# Mutations at the interface of a minibinder with flea ubiquitin-like protein 4a

A phenylalanine on one of the target's helices lies near the middle of the binding site, with leucines, other aromatic residues and scattered charges around it. The target is putative ubiquitin-like protein 4a from Pulicidae (the sequence may be one domain of it), and the binder is an 84-residue, four-helix minibinder. All structures and outcomes come from a predictive model, not from measurement, and real binding may differ.

Target sequence: MKILIKVLKGNDCWLEVNKDTTIKQIKTEAMSRLNISGPQQTLLLAGRPLIDENSVEFYDSIQEGTKLLLVIKKQEILNLNDELVKYLKKFYSDDTAQQLAKSFMIEFKRKTALLSLDDIERLASSDIL

Starting binder: MSEEEEEELEELMEKIFEALKEVFKSEDIAIVLLPLIYEFAENEEEIDKFERILKESGILSEEEVEKIMKIIRKYAKKLRKVLQ

Backbone model:
Amino acid sequence: MKILIKVLKGNDCWLEVNKDTTIKQIKTEAMSRLNISGPQQTLLLAGRPLIDENSVEFYDSIQEGTKLLLVIKKQEILNLNDELVKYLKKFYSDDTAQQLAKSFMIEFKRKTALLSLDDIERLASSDIL
Amino acid sequence: MSEEEEEELEELMEKIFEALKEVFKSEDIAIVLLPLIYEFAENEEEIDKFERILKESGILSEEEVEKIMKIIRKYAKKLRKVLQ
Repeated sequence: MKILIKVLKGNDCWLEVNKDTTIKQIKTEAMSRLNISGPQQTLLLAGRPLIDENSVEFYDSIQEGTKLLLVIKKQEILNLNDELVKYLKKFYSDDTAQQLAKSFMIEFKRKTALLSLDDIERLASSDIL
Repeated sequence: MSEEEEEELEELMEKIFEALKEVFKSEDIAIVLLPLIYEFAENEEEIDKFERILKESGILSEEEVEKIMKIIRKYAKKLRKVLQ
């Protein structure tokens, strides 16, 4: 059966699931297809949180065309940004620290995705210094 | 801290900055990572906290986090020797 996974201010995706599919598996597949990540995510059905260990069959309301809302805990993303700003304020003005943290969050993901893990490991093993 | 030690610190920080720019092809990343590494050299306990926060943020895979943290720990250790 096909269900719709909606993300606030993001793309939606359709997933093929069966009665044995767990809520955890749905979350993992949705995150992968939408190319999003986050430390905590919750699926909601009509505002009710679904439990990771339960299967689709456990929830009577899950059927063809059912819409689930995927919520990623925004606080965890803000915690990294807040932590970066905390350190950067020791060296830069408050405005500059906030701008640098914002730019870093975007560029670090992009640029690290362009590097191979072998390139990163070579730098870590390098005796350049 | 003597003038000689300050000069050695400045030279090391410049070398780390240039290395970070070359790896990430981004001055914006290097500008942020350098002061973080300096802070971790002074406060070793902050390294583990940052690693946990980075893992929980989900912007990188756990393997990517592990590799990046190796770099951060290596350079923090080098700075710590000069700061002592």

Each variant is built on and compared with the reference, the best design up to that point. Mutated residues always belong to the binder, and the partners named for them belong to the target.

## The central patch and its flanks

Leu60Val shortens a residue in the loop between binder helices 3 and 4, where leucine rests on target Phe108, the central phenylalanine, and on Thr112. Judged against the starting design, it is predicted to improve binding, and it becomes the reference. Valine keeps both partners, while binder Leu54 gains contact with target Phe108 and binder Ile59 with target Met105. The smaller side chain may let its neighbours settle closer to the target.

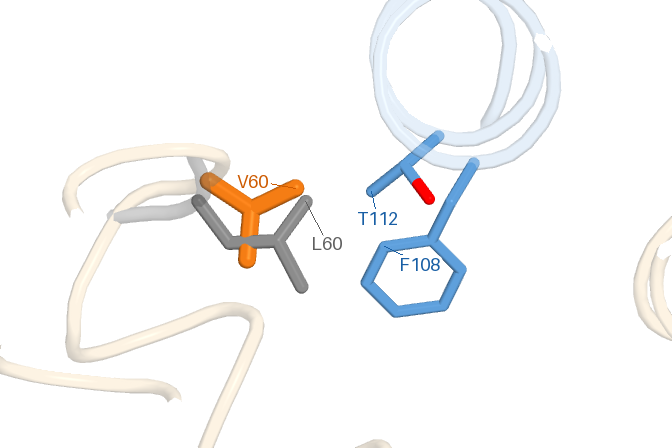
Leu60Val beside target Phe108 and Thr112, with the old side chain in gray, the new one in orange and target residues in blue. Here and below, any dashes link polar atoms that lie close in one sampled model; the discussion ignores those that don't recur across predictions.

Phe50Leu + Arg52Glu alters helix 3, where Phe50 covers target Leu80 and Leu84 and Arg52 has no consistent partner. Predicted binding after these mutations is weaker, and the reference stands. The model cannot place this binder reliably. Loss of the ring over two leucines is a plausible cause, although the charge reversal may contribute.

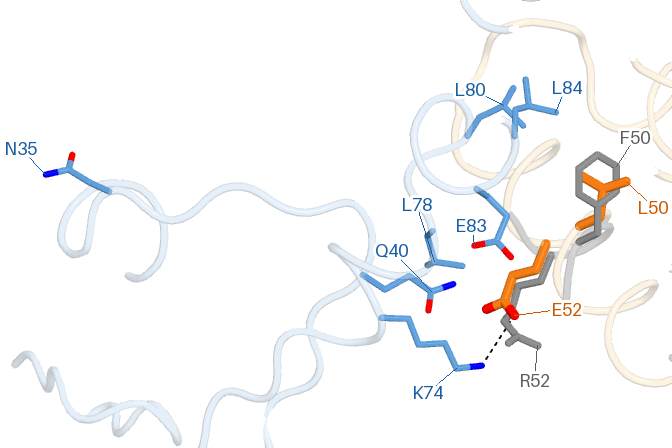
Phe50Leu + Arg52Glu, with target residues including Leu80, Glu83 and Leu84.

Ile29Leu + Glu46Trp changes two separate sites. Ile29, in helix 2, sits among target Phe104, Glu107, Phe108 and Lys111. Glu46, in helix 3, forms a salt bridge with Lys86 and a hydrogen bond with Tyr87, and lies near the similarly charged Glu83. For this variant, the interface is predicted to bind far worse, and it is discarded. No dependable complex emerges. Leucine may fit poorly where isoleucine sat, or tryptophan may be too bulky for a polar site.

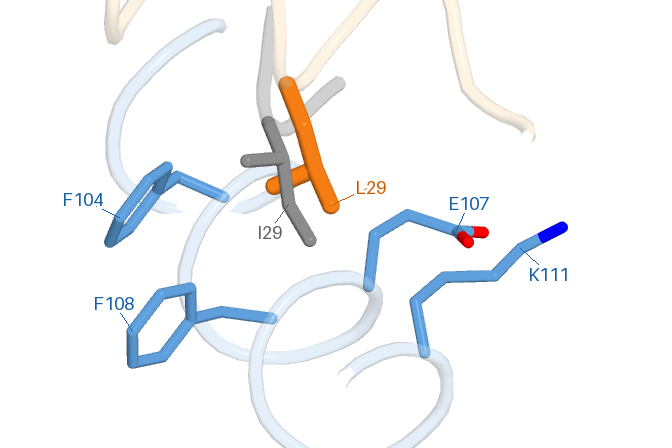
Ile29Leu with target Phe104, Glu107, Phe108 and Lys111.

Val32Lys + Leu36Val changes the face of helix 2, where Val32 meets target Leu88, Leu100 and Phe104 and Leu36 meets Leu84 and Tyr87. Relative to the reference, the pair greatly diminishes predicted binding and is dropped. The binder's position is again uncertain. Burying a charge among nonpolar residues is probably costly, and the shorter residue at 36 may leave a gap.

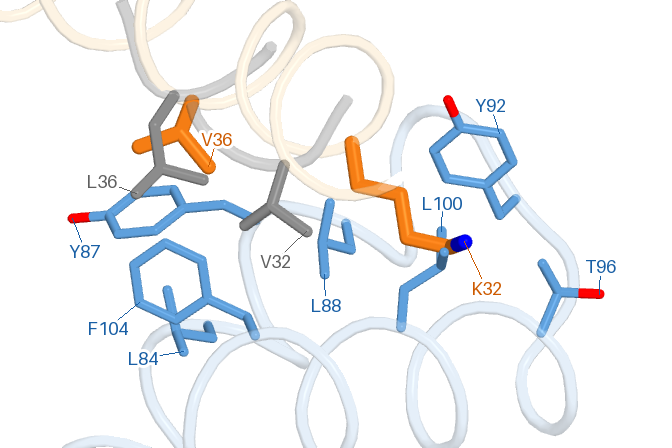
Val32Lys + Leu36Val near target Leu84, Tyr87, Leu88, Leu100 and Phe104.

Ile29Glu + Glu56Val replaces the isoleucine beside target Phe104 and Phe108, along with a helix 3 glutamate that touches Glu76. Binding is expected to be weaker, so neither mutation is kept. There is no reliable structure to inspect, but a carboxylate seems ill-suited to a place between two aromatic rings and next to target Glu107.

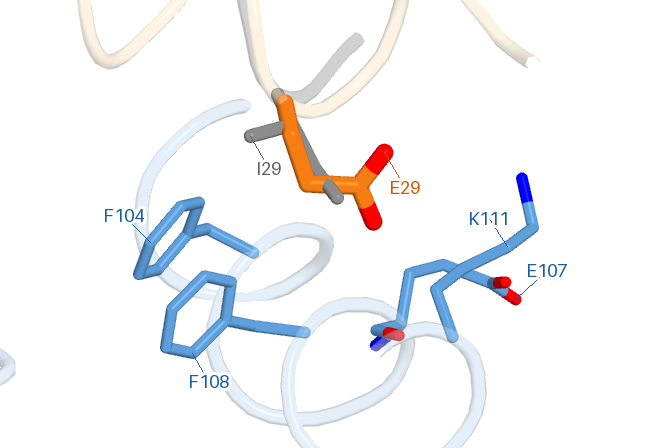
Ile29Glu with target Phe104, Glu107, Phe108 and Lys111.

## The two ends of the site

Val23Ile + Glu56Asn changes a helix 1 residue touching target Leu123 and the glutamate touching Glu76. The modelled interface binds about as well as before, and the reference is retained. Both new residues keep the same partners, so the extra methyl group and the removed charge appear to add little.

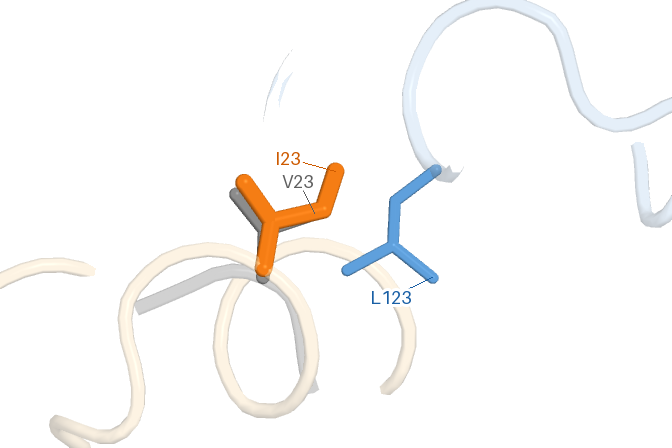
Val23Ile beside target Leu123.

Ile53Leu + Glu64His acts on helices 3 and 4. Ile53 lies against target Leu80 and Glu83, and Glu64 against Thr112 and Leu117. Judged against the reference, the pair confers much better predicted binding and is carried forward. Leu53 adds contact with target Leu78. His64 touches Leu117 and Ile120 and hydrogen-bonds to the backbone of Leu115. Histidine can donate a hydrogen bond to a backbone carbonyl, which a charged glutamate cannot, but the gain may come from either mutation.

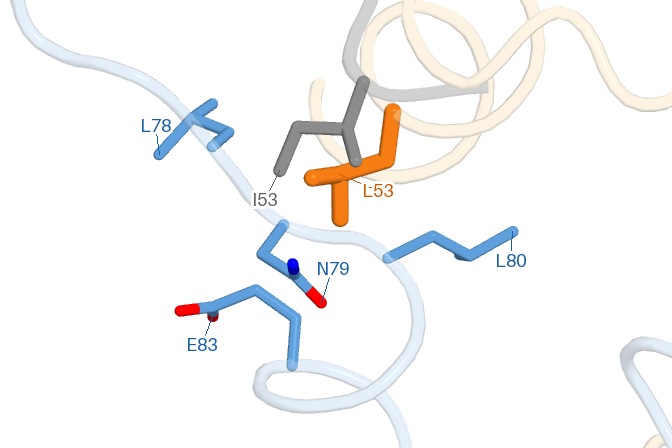
Ile53Leu with target Leu78, Asn79, Leu80 and Glu83.

His64Val + Lys74Val replaces two helix 4 residues that hydrogen-bond to the target backbone, at Leu115 and Ser126 respectively. Predicted binding after this change is weaker, and the variant is set aside. Val64 only grazes Thr112 and Leu117, and Val74 has no regular partner. Valine's side chain cannot form hydrogen bonds, so losing one or both probably explains the decline.

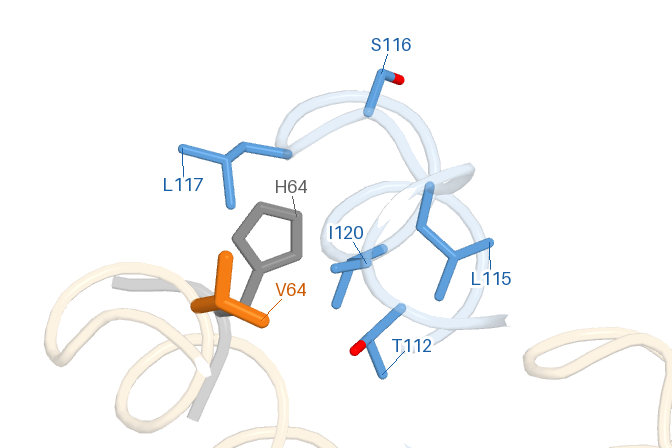
His64Val with target Thr112, Leu115, Ser116, Leu117 and Ile120.

Glu56Lys + Tyr75Phe changes a glutamate now in marginal contact with target Leu78 and a helix 4 tyrosine resting on the terminal Leu129. For this variant, the interface is predicted to bind better, making it the new reference. Phe75 reaches both Ile128 and Leu129, while Lys56 brushes Glu76. A ring without a hydroxyl may suit the nonpolar tail, and a positive charge may suit the nearby acid.

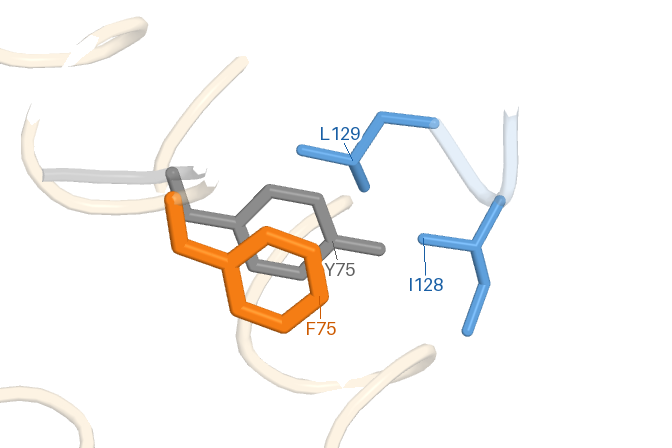
Tyr75Phe beside target Ile128 and Leu129.

Ala19Gln + Ile29Val enlarges a helix 1 residue that skims target Ile128 and Leu129 and shortens the isoleucine among Phe104, Glu107, Phe108 and Lys111. Compared with the reference, predicted binding is diminished, and the pair is not kept. Gln19 makes fuller contact with the tail, but Val29 no longer reaches Lys111. All three replacements of Ile29 occur in poorer variants, suggesting a close fit, although each has a companion mutation.

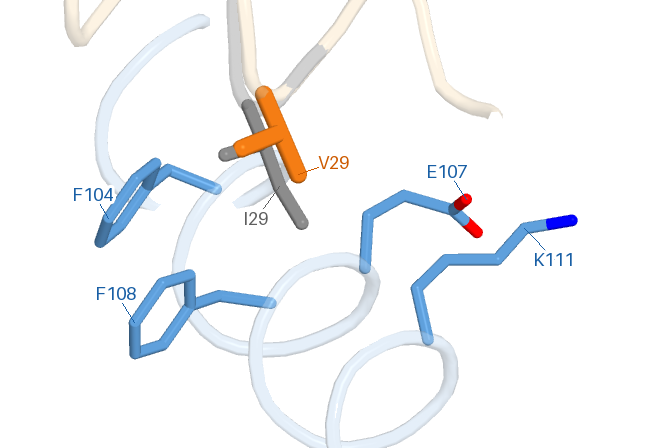
Ile29Val with target Phe104, Glu107, Phe108 and Lys111.

## The target's last helix and the aromatic surfaces

Val23Leu + Ile71Leu changes two residues that share target Leu123, with Ile71 in helix 4 also touching Ala124. Binding is computed to be stronger, and this variant becomes the reference. Leu71 keeps the same partners, whereas Leu23 extends to Leu115, Asp119 and Ile120. Leucine branches farther from the backbone than valine or isoleucine and may fill this space better, though its effect is not separated from that of Leu71.

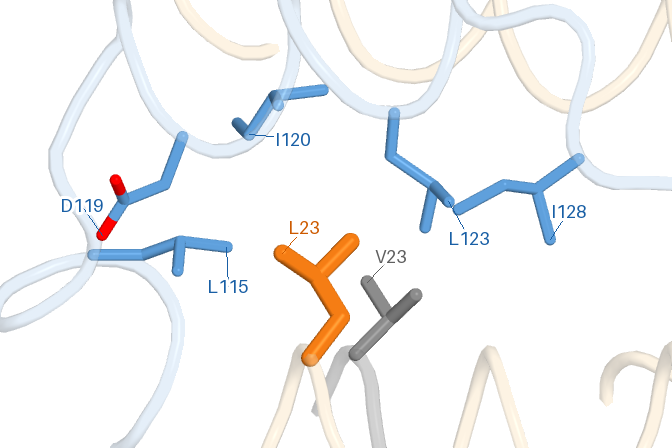
Val23Leu with target Leu115, Asp119, Ile120, Leu123 and Ile128.

Val32Thr + Val60Tyr alters the valine against target Leu88, Leu100 and Phe104 and the loop valine against Phe108 and Thr112. The resulting interface is predicted to bind far worse, and both valines stay. Thr32 loses Leu100, Tyr60 adds Lys109, and binder Ile29 loses target Phe104. A hydroxyl in the nonpolar patch may be responsible, as may a large ring at a position where shrinking leucine was favorable.

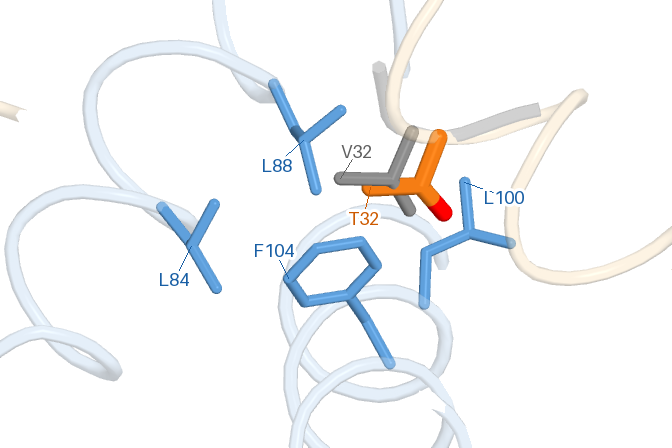
Val32Thr with target Leu84, Leu88, Leu100 and Phe104.

Ala19Gln alone replaces an alanine now in light contact with target Leu123 and Leu129. Judged against the reference, it reduces predicted binding and is not adopted. Gln19 lies against Leu123, while binder Ser26 loses a hydrogen bond to target Glu107 and binder Phe50 loses target Leu84. A longer polar side chain may be somewhat awkward among these leucines.

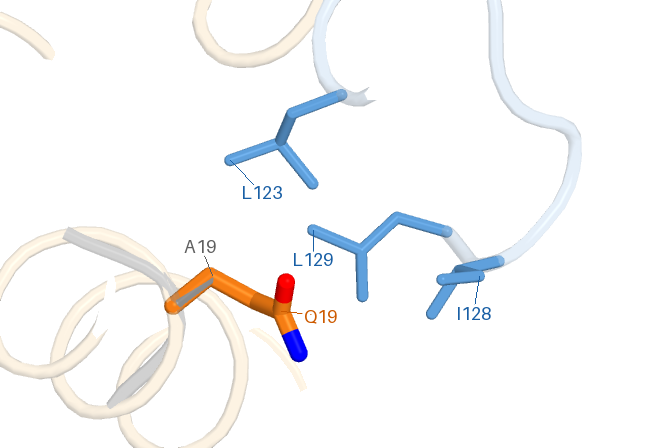
Ala19Gln with target Leu123, Ile128 and Leu129.

Ala19Gln + Tyr38Trp combines the same mutation with one in helix 2, where Tyr38 makes slight contact with target Phe91. Predicted binding after the pair is about the same, leaving the reference in place. Gln19 now meets Leu129, and Trp38 rests more fully on Phe91. The larger ring may offset the cost of glutamine seen in the previous variant.

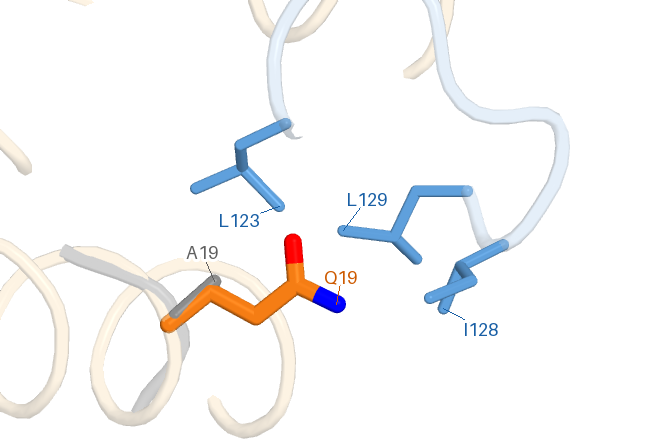
Ala19Gln, in the variant that also carries Tyr38Trp, with target Leu123, Ile128 and Leu129.

## The rim around target Tyr87, Phe91 and Glu121

Pro35Leu replaces a proline within helix 2 that rests on target Phe91. For this variant, the modelled interface binds essentially no differently, and the mutation is not kept. Leu35 adds Tyr92, and binder Asp28 gains a hydrogen bond to target Ser103, but binder Ser26 loses its bond to target Glu107. These changes may cancel.

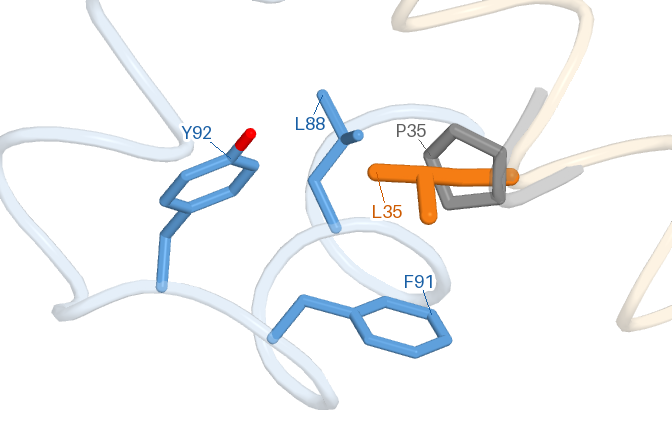
Pro35Leu with target Leu88, Phe91 and Tyr92.

Glu46Ser shortens the glutamate that lies along target Tyr87 and hydrogen-bonds to it, close to Glu83. Against the reference, it confers diminished predicted binding, so glutamate remains. Ser46 preserves the hydrogen bond but not the wider contact with the ring, and binder Phe40 also loses that tyrosine. Side-chain length appears to matter more here than relief of charge repulsion.

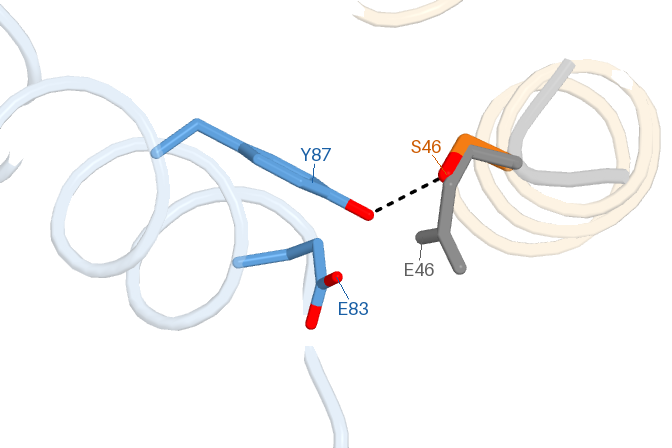
Glu46Ser with target Glu83 and Tyr87.

Pro35Ala puts a small residue in place of the proline on target Phe91. Binding after this mutation is predicted to be stronger, and it becomes the reference. Ala35 keeps Phe91, binder Ile31 gains target Tyr92, and binder Asp28 bonds to target Ser103. That bond also appears with leucine, so it cannot by itself explain the gain. Removing proline may regularize the helix, with alanine avoiding a bulk that offsets the benefit.

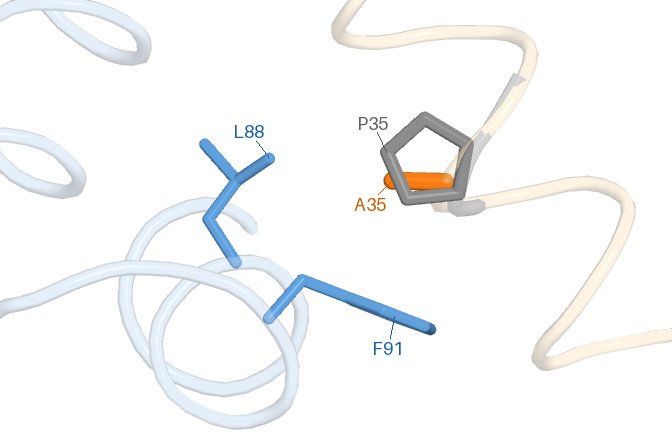
Pro35Ala with target Leu88 and Phe91.

Lys70Thr replaces a helix 4 lysine that forms a salt bridge with target Glu121, hydrogen-bonds to Ser125 and touches Ala124. The interface is predicted to bind about equally well, and the reference is unchanged. Thr70 has no lasting partner, and binder Lys74 loses hydrogen bonds to target Leu123 and Ser126. The contacts do not explain this tolerance, though exposed polar interactions often contribute little because water competes for them.

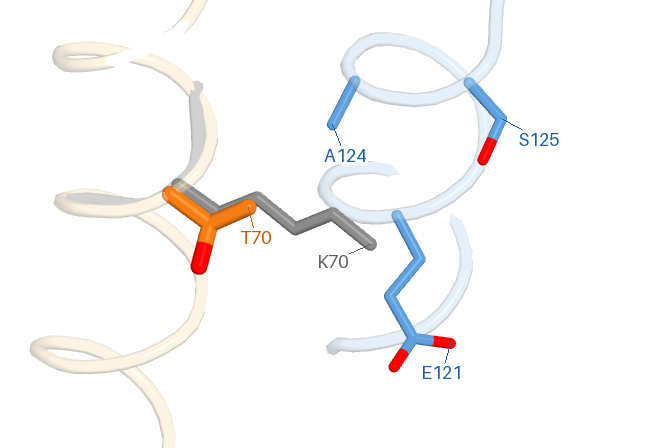
Lys70Thr with target Glu121, Ala124 and Ser125.

## What the target favors

The best design carries Val23Leu + Pro35Ala + Ile53Leu + Glu56Lys + Leu60Val + Glu64His + Ile71Leu + Tyr75Phe. Its interface is modelled with confidence, and its predicted binding is far better than that of the starting design.

Final binder: MSEEEEEELEELMEKIFEALKELFKSEDIAIVLLALIYEFAENEEEIDKFERLLKKSGIVSEEHVEKIMKLIRKFAKKLRKVLQ

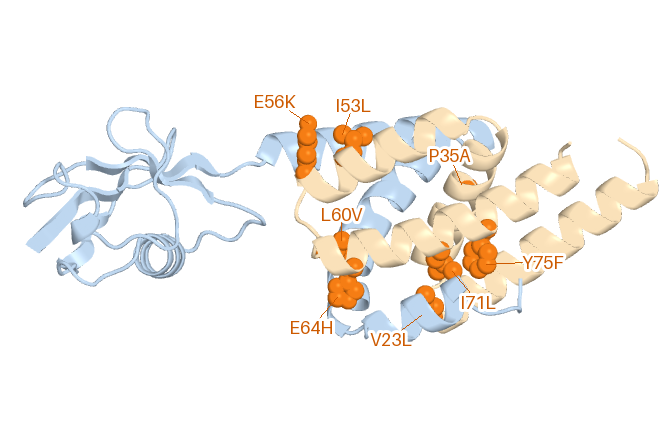
The final complex, with the target in pale blue, the binder in pale orange and side chains that differ from the start as orange spheres.

The predictions favor a closely fitted nonpolar core. Binder Ile29, Val32 and Val60 cover the patch around target Phe104 and Phe108, while binder Leu36 and Phe50 continue that surface over target Leu84. Single mutations support compact side chains at binder positions 60 (valine), 35 and 19 (alanine), and glutamate over serine at 46, against target Tyr87.

Evidence from paired mutations favors binder leucines at 23 and 71 around target Leu123, phenylalanine at 75 on the tail, and leucine at 53 and lysine at 56 at the opposite end. It also favors binder His64, which can hydrogen-bond to the target backbone. The salt bridge from binder Lys70 appears dispensable.

The predictions argue against charged or polar residues at binder positions 29 and 32, reshaping Ile29, shrinking Leu36 or Phe50, placing large rings at 46 or 60, and removing the hydrogen-bonding groups at 64 and 74 together. These cautions come from double mutants, so the share of each position remains uncertain.